Interviewer: What surface of the target does this binder cover?

Designer: The target is an MDMPI C-terminal domain-containing protein from Pelomonas saccharophila. The helical, 94-residue minibinder lies across a largely nonpolar helix face, the neighboring strands and a loop near the N-terminus. All structures and binding effects here are computed, and none has been checked by experiment.

Interviewer: The target sequence is MPSESRGLGFMLVNERDVPPVEEQPDMKVQSWRLVRLPCGDRHLVTLRNGGIARVTSAVESVDLASRTVTTTSGRLYSLLAPPEAGQLERGVLQAAAAQLLGRTDTLDVSDATWEEMIRRVAT

The starting binder is SEKKEKEVARQIMAFLAQLRGFLELLVEEIEDEEEAKRKLEEWYEELVKFFKKFIRELSKESGIDIKLDEEKIRRAVDEIFEEVLRRYRRRRSQ

Backbone model:
């Protein structure tokens, strides 16, 4: 079963113990990339526990000054570091985004977004 | 604690599946088997380091002392390489 096999290979985020937004409305992320779909929706992709990739619901807003991302779930993600630059980690995040979103036509907008955030703070 | 241990095992399985998937994508377009092997081997030590980091962080989060020493981690990476190459050969024989 190709989809089941592919799902097993990329079953990176299957929520089982993620707290409700009310209990954990804010998450701090160290390892992340941001991808944009052709429709314009963006999704944050993060590494949890240093190794498990997770794709968020669609990004609703980005606060450039505070370096935070809010998703349609209402959860807020604080970006503690520049976009993930490690070769292996980037590859894992890109594979996870492609698999979990079911698409390969995403555009990585991480560096452009981060540069805008840095420009904002430096002024 | 049995619930936490099952959760830890599930996360380890998900991590292994993730690594296999990444490696399969890495070699997907490579036509020469020896080049594919070389590409995988280039990543070997980085994969071991990544795996060790994952286990360390998972142990911290779960509070469970995960008994996966470096020897076992390397064996797991070896097994993933073998599986990736086995599937690679199967695809090329079609």
């Amino acid at each position: 079963m190709p989809s089941e096999s592919r799902g097993l290979g990329f079953m990176l985020v299957n929520e089982r113990d993620v707290p409700p937004v009310e209990e954990q409305p804010d998450m701090k992320v160290q390892s992340w990339r941001l991808v944009r779909l052709p429709c314009g929706d963006r999704h944050l992709v993060t590494l949890r526990n240093g190794g498990i990739a997770r794709v968020t619901s669609a990004v609703e807003s980005v606060d450039l000054a505070s370096r935070t991302v809010t998703t349609t779930s209402g959860r807020l993600y604080s970006l503690l570091a520049p976009p993930e630059a490690g070769q292996l980690e980037r590859g894992v995040l890109q594979a996870a985004a492609a698999q979990l979103l079911g698409r390969t036509d995403t555009l990585d907008v991480s560096d452009a977004t981060w540069e805008e955030m840095i420009r904002r703070v430096a002024t | 604690s049995e619930k936490k241990e099952k959760e830890v095992a599930r996360q380890i399985m998900a991590f292994l599946a993730q690594l296999r998937g990444f490696l399969e994508l890495l070699v997907e377009e490579i036509e020469d088997e020896e080049e594919a092997k070389r590409k995988l081997e280039e990543w070997y030590e980085e994969l071991v380091k990544f795996f060790k980091k994952f286990i360390r962080e998972l142990s911290k989060e779960s509070g469970i002392d995960i008994k996966l020493d470096e020897e076992k981690i390397r064996r797991a990476v070896d097994e993933i390489f073998e599986e990736v190459l086995r599937r690679y050969r199967r695809r090329r024989s079609q």

What does Q18F+E57Y+E61D+R87K do?

Designer: Binder Gln18, in helix 1, touches target Leu12 and Val92 and hydrogen-bonds to the backbone of Gly51 and Ala53. In binder helix 2, Glu57 and Glu61 meet target Asn49, while Arg87 in helix 3 has no lasting contact. The variant is predicted to be strongly deleterious, with no reliable placement. Phenylalanine cannot make those backbone bonds, which may contribute.

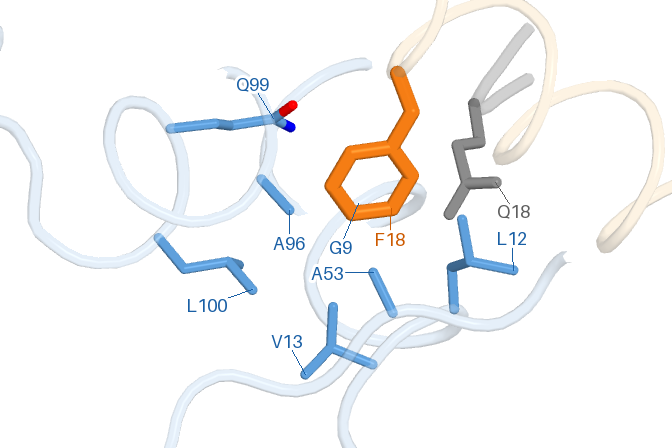
Q18F near target Leu12, Val13 and Ala53, with the old side chain gray, the new one orange and target residues blue. The close-ups each come from a single predicted structure, whose polar contacts are dashed; only those that persist from model to model count as bonds in the text.

Interviewer: Back on the starting design, what about W43Y+E57T?

Designer: Binder Trp43, in helix 2, rests against target Gln87 and Leu88, and Glu57 against Asn49. The pair is predicted to be beneficial and becomes the current lead. Tyr43 keeps target Leu88 and Thr57 meets Gly50. Some contacts disappear, including binder Glu61's hydrogen bond, so the gain has no clear explanation.

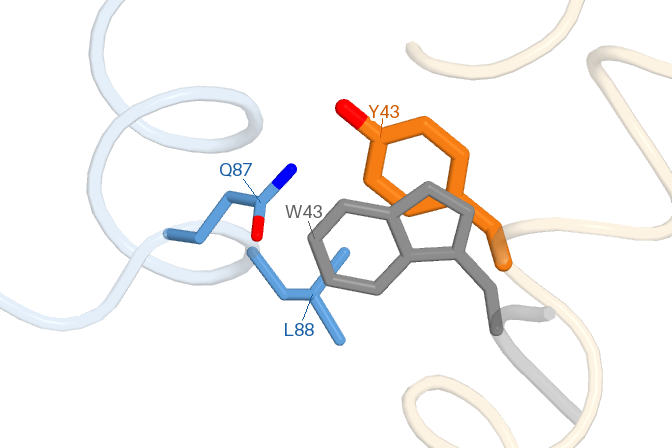
W43Y beside target Gln87 and Leu88.

Interviewer: And E7F+Q11F+Y43P?

Designer: Binder Glu7 sits near the like-charged target Asp17, Gln11 hydrogen-bonds to Asn49, and Tyr43 touches Leu88. The predicted effect is strongly deleterious, leaving no credible complex. Proline may disrupt helix 2, and phenylalanine cannot replace the hydrogen bond.

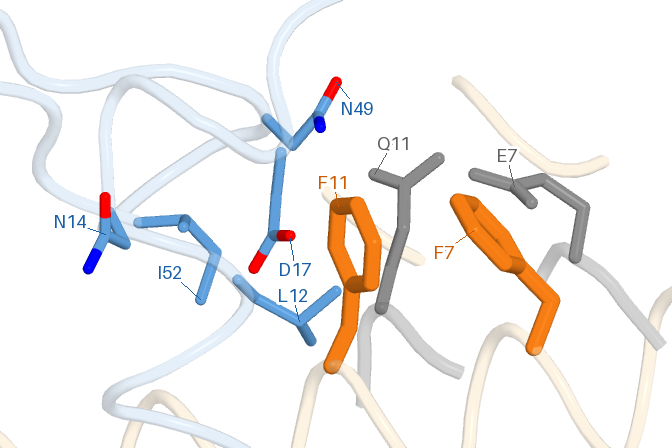
Q11F and E7F near target Asp17, Asn49 and Ile52.

Interviewer: How does R10K+A14D+Q18G+L25V fare?

Designer: All are in helix 1. Binder Arg10 lies near target Arg16, Ala14 grazes Ile52 and nearby residues, Gln18 bonds to the strand backbone, and Leu25 touches Ala95. This is predicted to be deleterious. The binder moves and all four replacements only brush the target, with the lost backbone bonds a plausible cost.

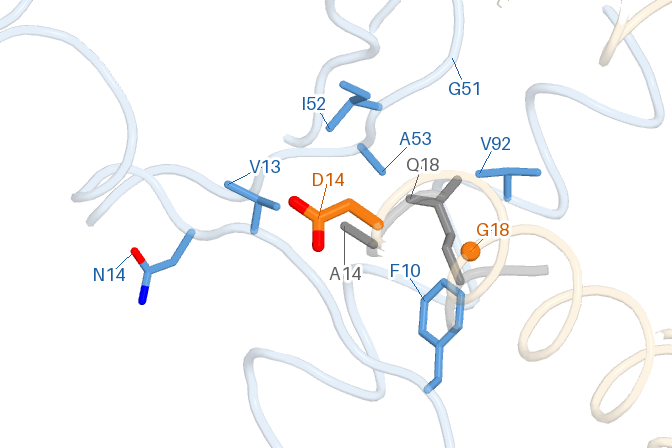
Q18G and A14D near target Phe10, Gly51, Ile52 and Ala53.

Interviewer: What about E7M+L25A+F50Q?

Designer: Binder Glu7 is near target Asp17 and Leu25 touches Ala95, while Phe50 in helix 2 spans Leu47, Gly51, Leu88 and Glu89. The prediction is strongly deleterious, and the placement becomes uncertain. Stripping nonpolar surface from both helices probably matters.

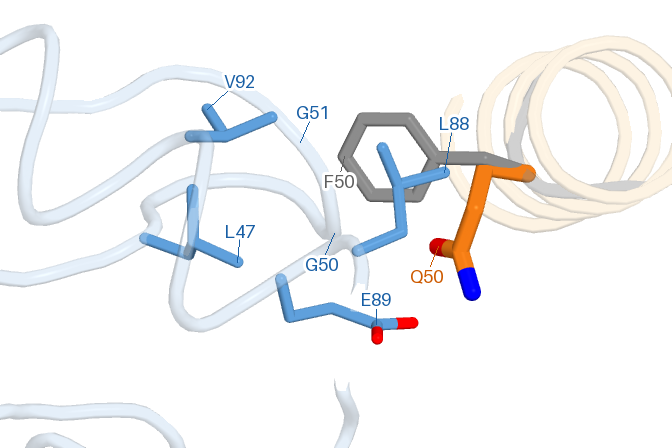
F50Q laid onto the earlier pose, near target Leu47, Gly51, Leu88 and Glu89.

Interviewer: And Q11W+A17G+Y43F?

Designer: Binder Gln11 bonds to target Asn49, Ala17 touches Gly9, and Tyr43 touches Leu88. Together they are predicted to be deleterious. The binder repositions, with Trp11 against target Asp17, Asn49 and Ile52, and Phe43 against Gln87 and Leu88. Gly17 loses contact and may loosen the helix, while Trp11 lacks the old hydrogen bond.

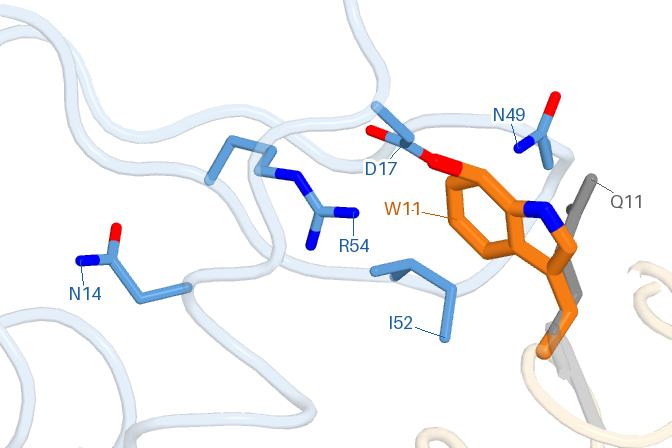
Q11W near target Asp17, Asn49 and Ile52.

Interviewer: What happens with F22M+F50G?

Designer: Binder Phe22, in helix 1, covers target Leu88, Gly91, Val92 and Ala95, and Phe50 covers the adjoining patch. Replacing both is predicted to be strongly deleterious. In a shifted complex, Met22 keeps most of its partners, but Gly50 only skims target Leu88, probably leaving a gap.

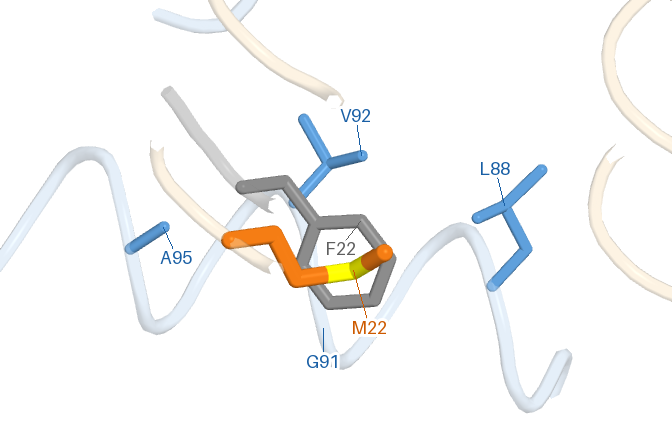
F22M against target Leu88, Gly91, Val92 and Ala95.

Interviewer: And Q11D+A17N+F22Y+L25Y?

Designer: Binder Gln11 meets target Asn49, Ala17 meets Gly9, and Phe22 and Leu25 lie along the target helix. This variant is predicted to be beneficial and takes over as the current lead. The binder resettles, and Asp11 forms salt bridges with target Arg16 and Arg48. Asn17 reaches target Val13, Tyr22 keeps its helix contacts, and Tyr25 finds Leu8. Charge pairing is a plausible reason, though no mutation is isolated.

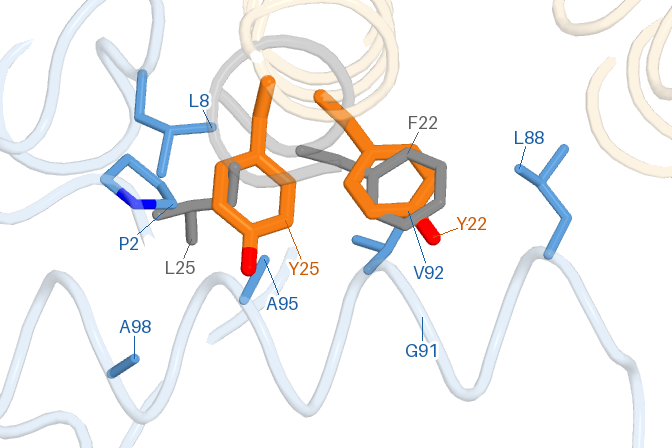
F22Y and L25Y near target Leu8, Leu88, Val92 and Ala95.

Interviewer: What does F15Y+Y22L+Y43F+L58I do?

Designer: Binder Phe15 lies against target Gly51, Tyr22 along the helix, Tyr43 against Leu88 and Leu58 against Asn49. The set is predicted to be strongly deleterious, with no dependable arrangement. A hydroxyl may crowd the close approach to target Gly51, and leucine may cover the helix less well than a ring.

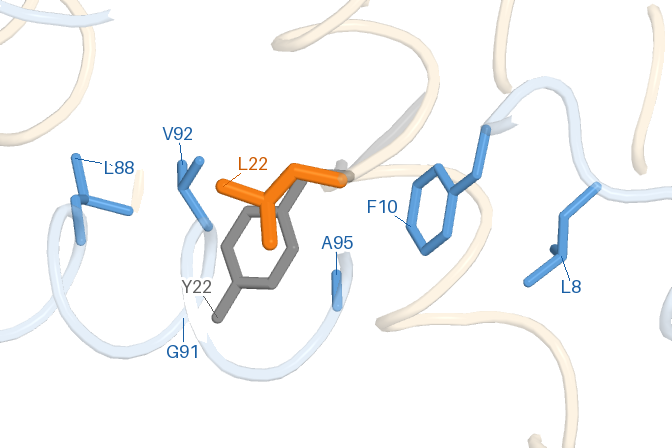
Y22L near target Leu88, Gly91, Val92 and Ala95.

Interviewer: And E7D+E28D+E46Q+F50G?

Designer: Binder Glu7 touches target Arg16, Glu28 has no regular partner, Glu46 grazes Gln87 and Leu88, and Phe50 fills its patch. The predicted result is strongly deleterious. Asp7 gains a salt bridge to target Arg16, but Gly50 contacts nothing consistently. The missing ring is again the likeliest cause.

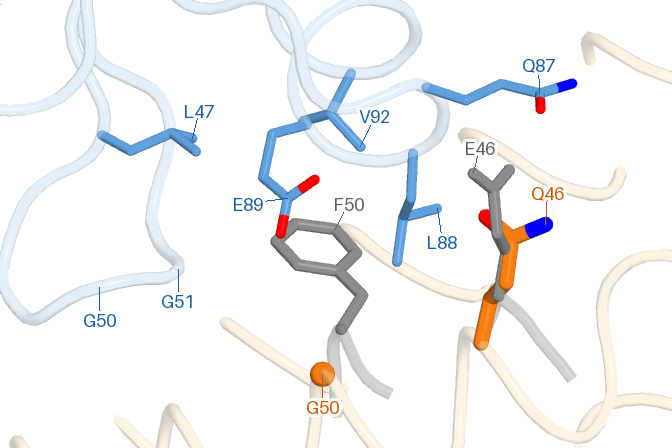
F50G and E46Q near target Leu47, Gln87, Leu88 and Glu89.

Interviewer: What about F50L+K53R+R86E?

Designer: Beside binder Phe50 and its patch, Lys53 pairs with target Glu84 and Glu89, while Arg86 has no persistent contact. The variant is predicted to be deleterious. Leu50 holds target Leu88 and Glu89 but misses Leu47 and Gly51, and Arg53 pairs only with Glu89. Either loss could contribute.

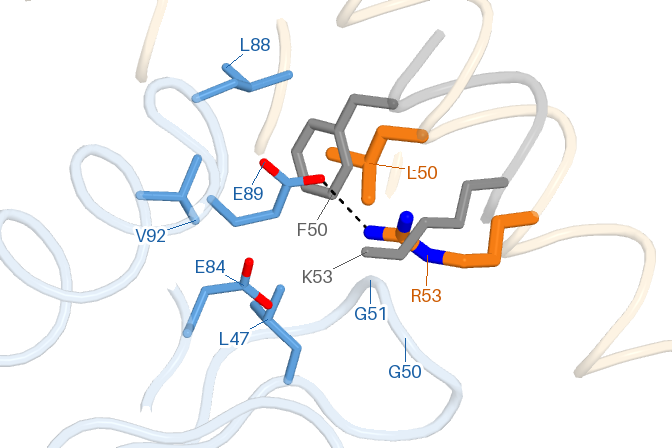
F50L and K53R near target Leu47, Glu84, Leu88 and Glu89.

Interviewer: And F15L+R20Y+Y22D+F50L?

Designer: Binder Phe15, Tyr22 and Phe50 cover target Gly51 and the helix face, whereas Arg20 has no stable partner. This is predicted to be strongly deleterious, and no convincing complex forms. Three interface rings go at once, and aspartate probably suits the nonpolar helix poorly.

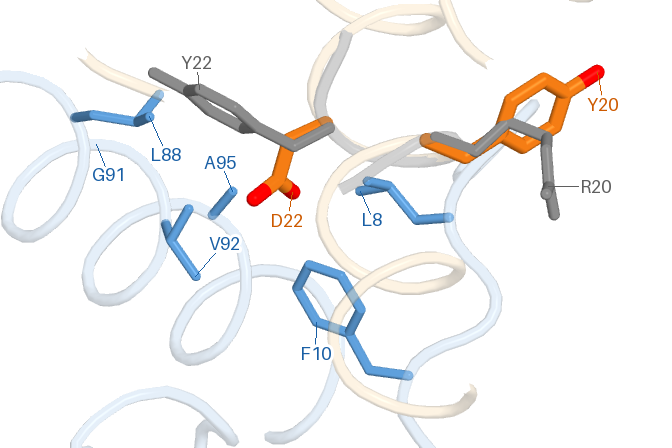
Y22D and R20Y laid onto the earlier pose, near target Phe10, Leu88 and Val92.

Interviewer: How about M13Q+Q18S+G21V?

Designer: Binder Met13 and Gly21 make no lasting contact, and Gln18 touches target Val92 and bonds to the Gly51 and Ala53 backbone. The combination is predicted to be beneficial, making it the current lead. Gln13 brushes target Phe10, Ser18 keeps the Ala53 bond, and Val21 reaches Ala95 and Gln99. As the binder shifts, its Tyr25 bonds to target Gln94, though Phe50 leaves the strands. Valine may fill empty space while the smaller serine allows a new fit.

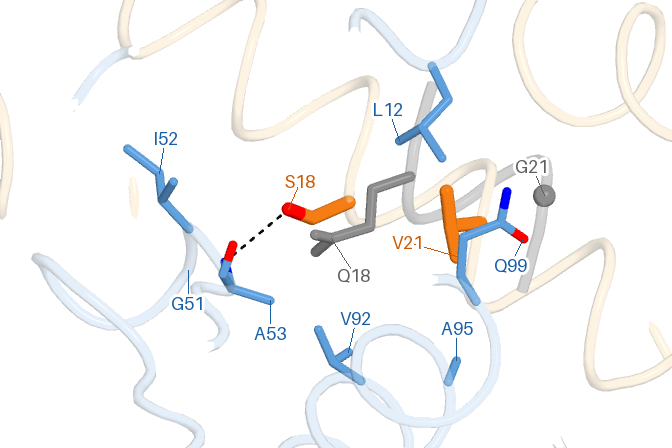
Q18S and G21V near target Ala53, Val92, Ala95 and Gln99.

Interviewer: And E46D+L47V+F54H?

Designer: In binder helix 2, Glu46 and Leu47 touch target Leu88, and Phe54 covers Asn49, Gly51 and Ile52. A strongly deleterious effect is predicted, with no trustworthy placement. Shorter side chains may miss target Leu88, and histidine is more polar than the ring it replaces.

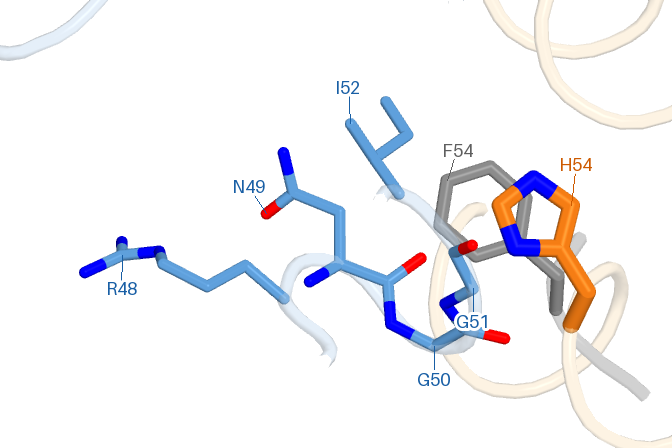
F54H near target Asn49, Gly51 and Ile52.

Interviewer: What about L16I+T57V?

Designer: Binder Leu16 grazes target Leu8, and Thr57 touches Asn49. The pair is predicted to be neutral, so the current lead stays. Ile16 drops a marginal contact, and Val57 keeps target Asn49, suggesting that threonine's hydroxyl is dispensable.

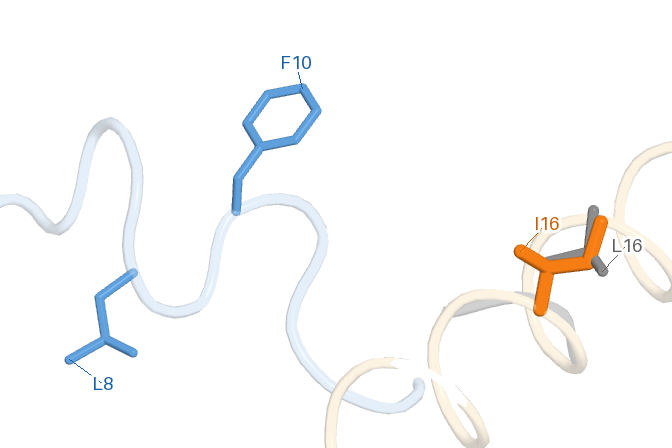
L16I near target Leu8 and Phe10.

Interviewer: And D11E+F15Y+F54Y?

Designer: Binder Asp11 pairs with target Arg48 and touches Ile52, while Phe15 and Phe54 both meet Gly51. Though conservative, these mutations are predicted to be strongly deleterious, leaving the placement unresolved. This surface may lack room for extra hydroxyls or a longer acid.

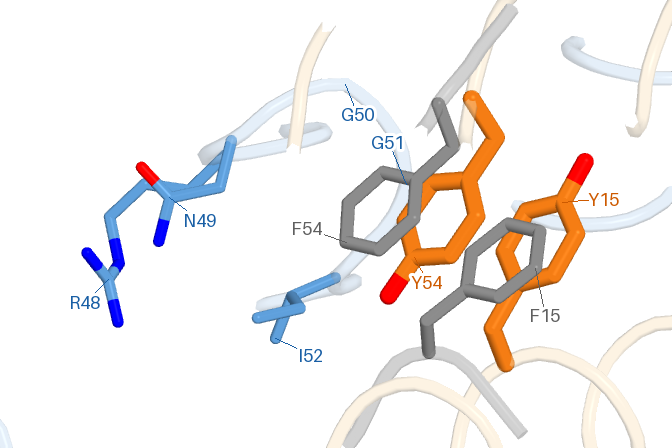
F54Y and F15Y near target Arg48, Asn49, Gly51 and Ile52.

Interviewer: What does Y22F+R90D do?

Designer: Binder Tyr22 covers target Leu88, Gly91, Val92 and Ala95, and Arg90 in helix 3 has no regular contact. The prediction is beneficial, and this becomes the current lead. Phe22 keeps the same partners, binder Tyr43 regains target Leu88, and Asp90 remains uninvolved. The nonpolar face may prefer a ring without a hydroxyl, though the charge change could also matter.

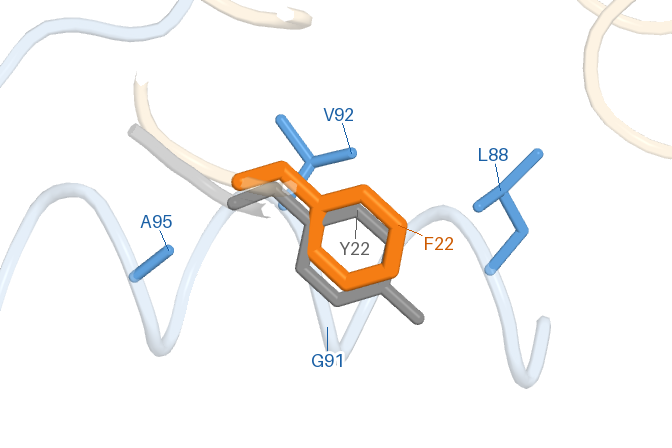
Y22F against target Leu88, Gly91, Val92 and Ala95.

Interviewer: And N17A+S18Q+Y25L+T57E?

Designer: Binder Asn17 and Ser18 bond to the backbone of target Met11 and Ala53, respectively. Binder Tyr25 bonds to target Gln94 and touches Ala95, Ala98 and Arg103, while Thr57 meets Asn49. Restoring these starting residues is predicted to be strongly deleterious. The binder moves, and Gln18 bonds to the strand again, but Ala17 loses its bond and Leu25 keeps only target Ala95. Binder Glu28 also loses a salt bridge to target Arg103. These losses probably outweigh the gains.

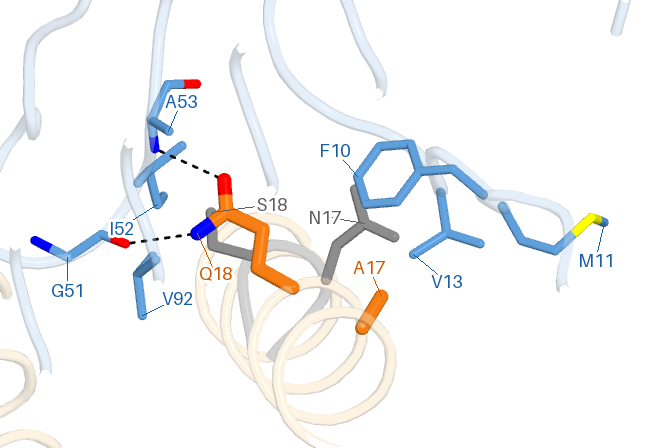
S18Q and N17A near target Met11, Gly51, Ile52 and Ala53.

Interviewer: How does D11A+Y25R+F54L fare?

Designer: Binder Asp11 pairs with target Arg48, Tyr25 spans the end of the target helix, and Phe54 covers Asn49, Gly51 and Ile52. The variant is predicted to be strongly deleterious, with no reliable complex. Alanine cannot form the salt bridge, leucine offers less surface, and Arg25 might repel target Arg103.

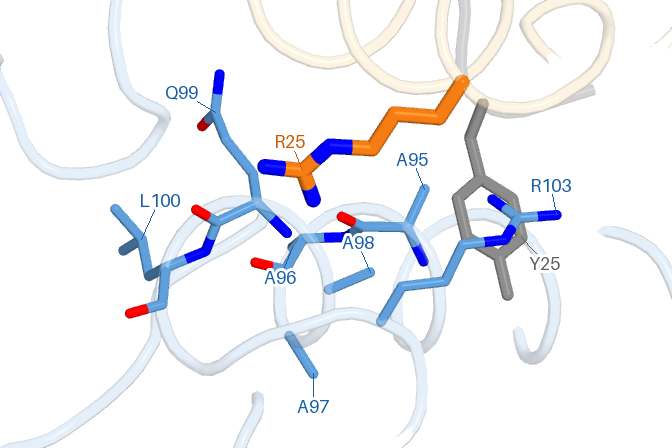
Y25R laid onto the earlier pose, near target Ala95, Ala98 and Arg103.

Interviewer: Which design is best overall?

Designer: The lead that gained Y22F+R90D, which is predicted to bind far better than the start and has a confidently modeled interface. It carries Q11D+M13Q+A17N+Q18S+G21V+L25Y+W43Y+E57T+R90D, with binder Phe22 restored.

Its sequence is SEKKEKEVARDIQAFLNSLRVFLEYLVEEIEDEEEAKRKLEEYYEELVKFFKKFIRTLSKESGIDIKLDEEKIRRAVDEIFEEVLRRYRDRRSQ

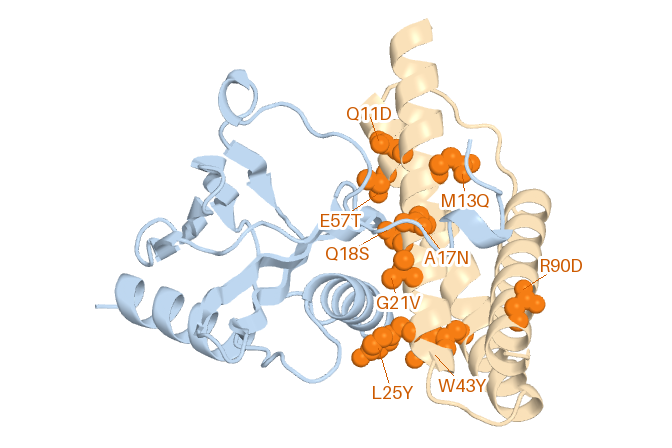
The final complex, with the target pale blue, the binder pale orange and side chains that differ from the start as orange spheres.

Interviewer: So what does this target want from a binder?

Designer: The predictions favor an aromatic center, with binder Phe22 and Phe50 on the target helix around Leu88, and Phe15 and Phe54 around target Gly51. Binder Val21 and Tyr25 extend that cover along the helix. Polar anchors surround it: binder Asp11 pairs with target Arg48, Glu28 and Glu29 pair with target Arg103, and Asn17 and Ser18 bond to exposed target backbone.

They disfavor shrinking the central rings or making them charged, adding hydroxyls at binder positions 15 and 54, and introducing glycine or proline into the contact helices. Because the mutations come in groups, each single-position preference remains an inference.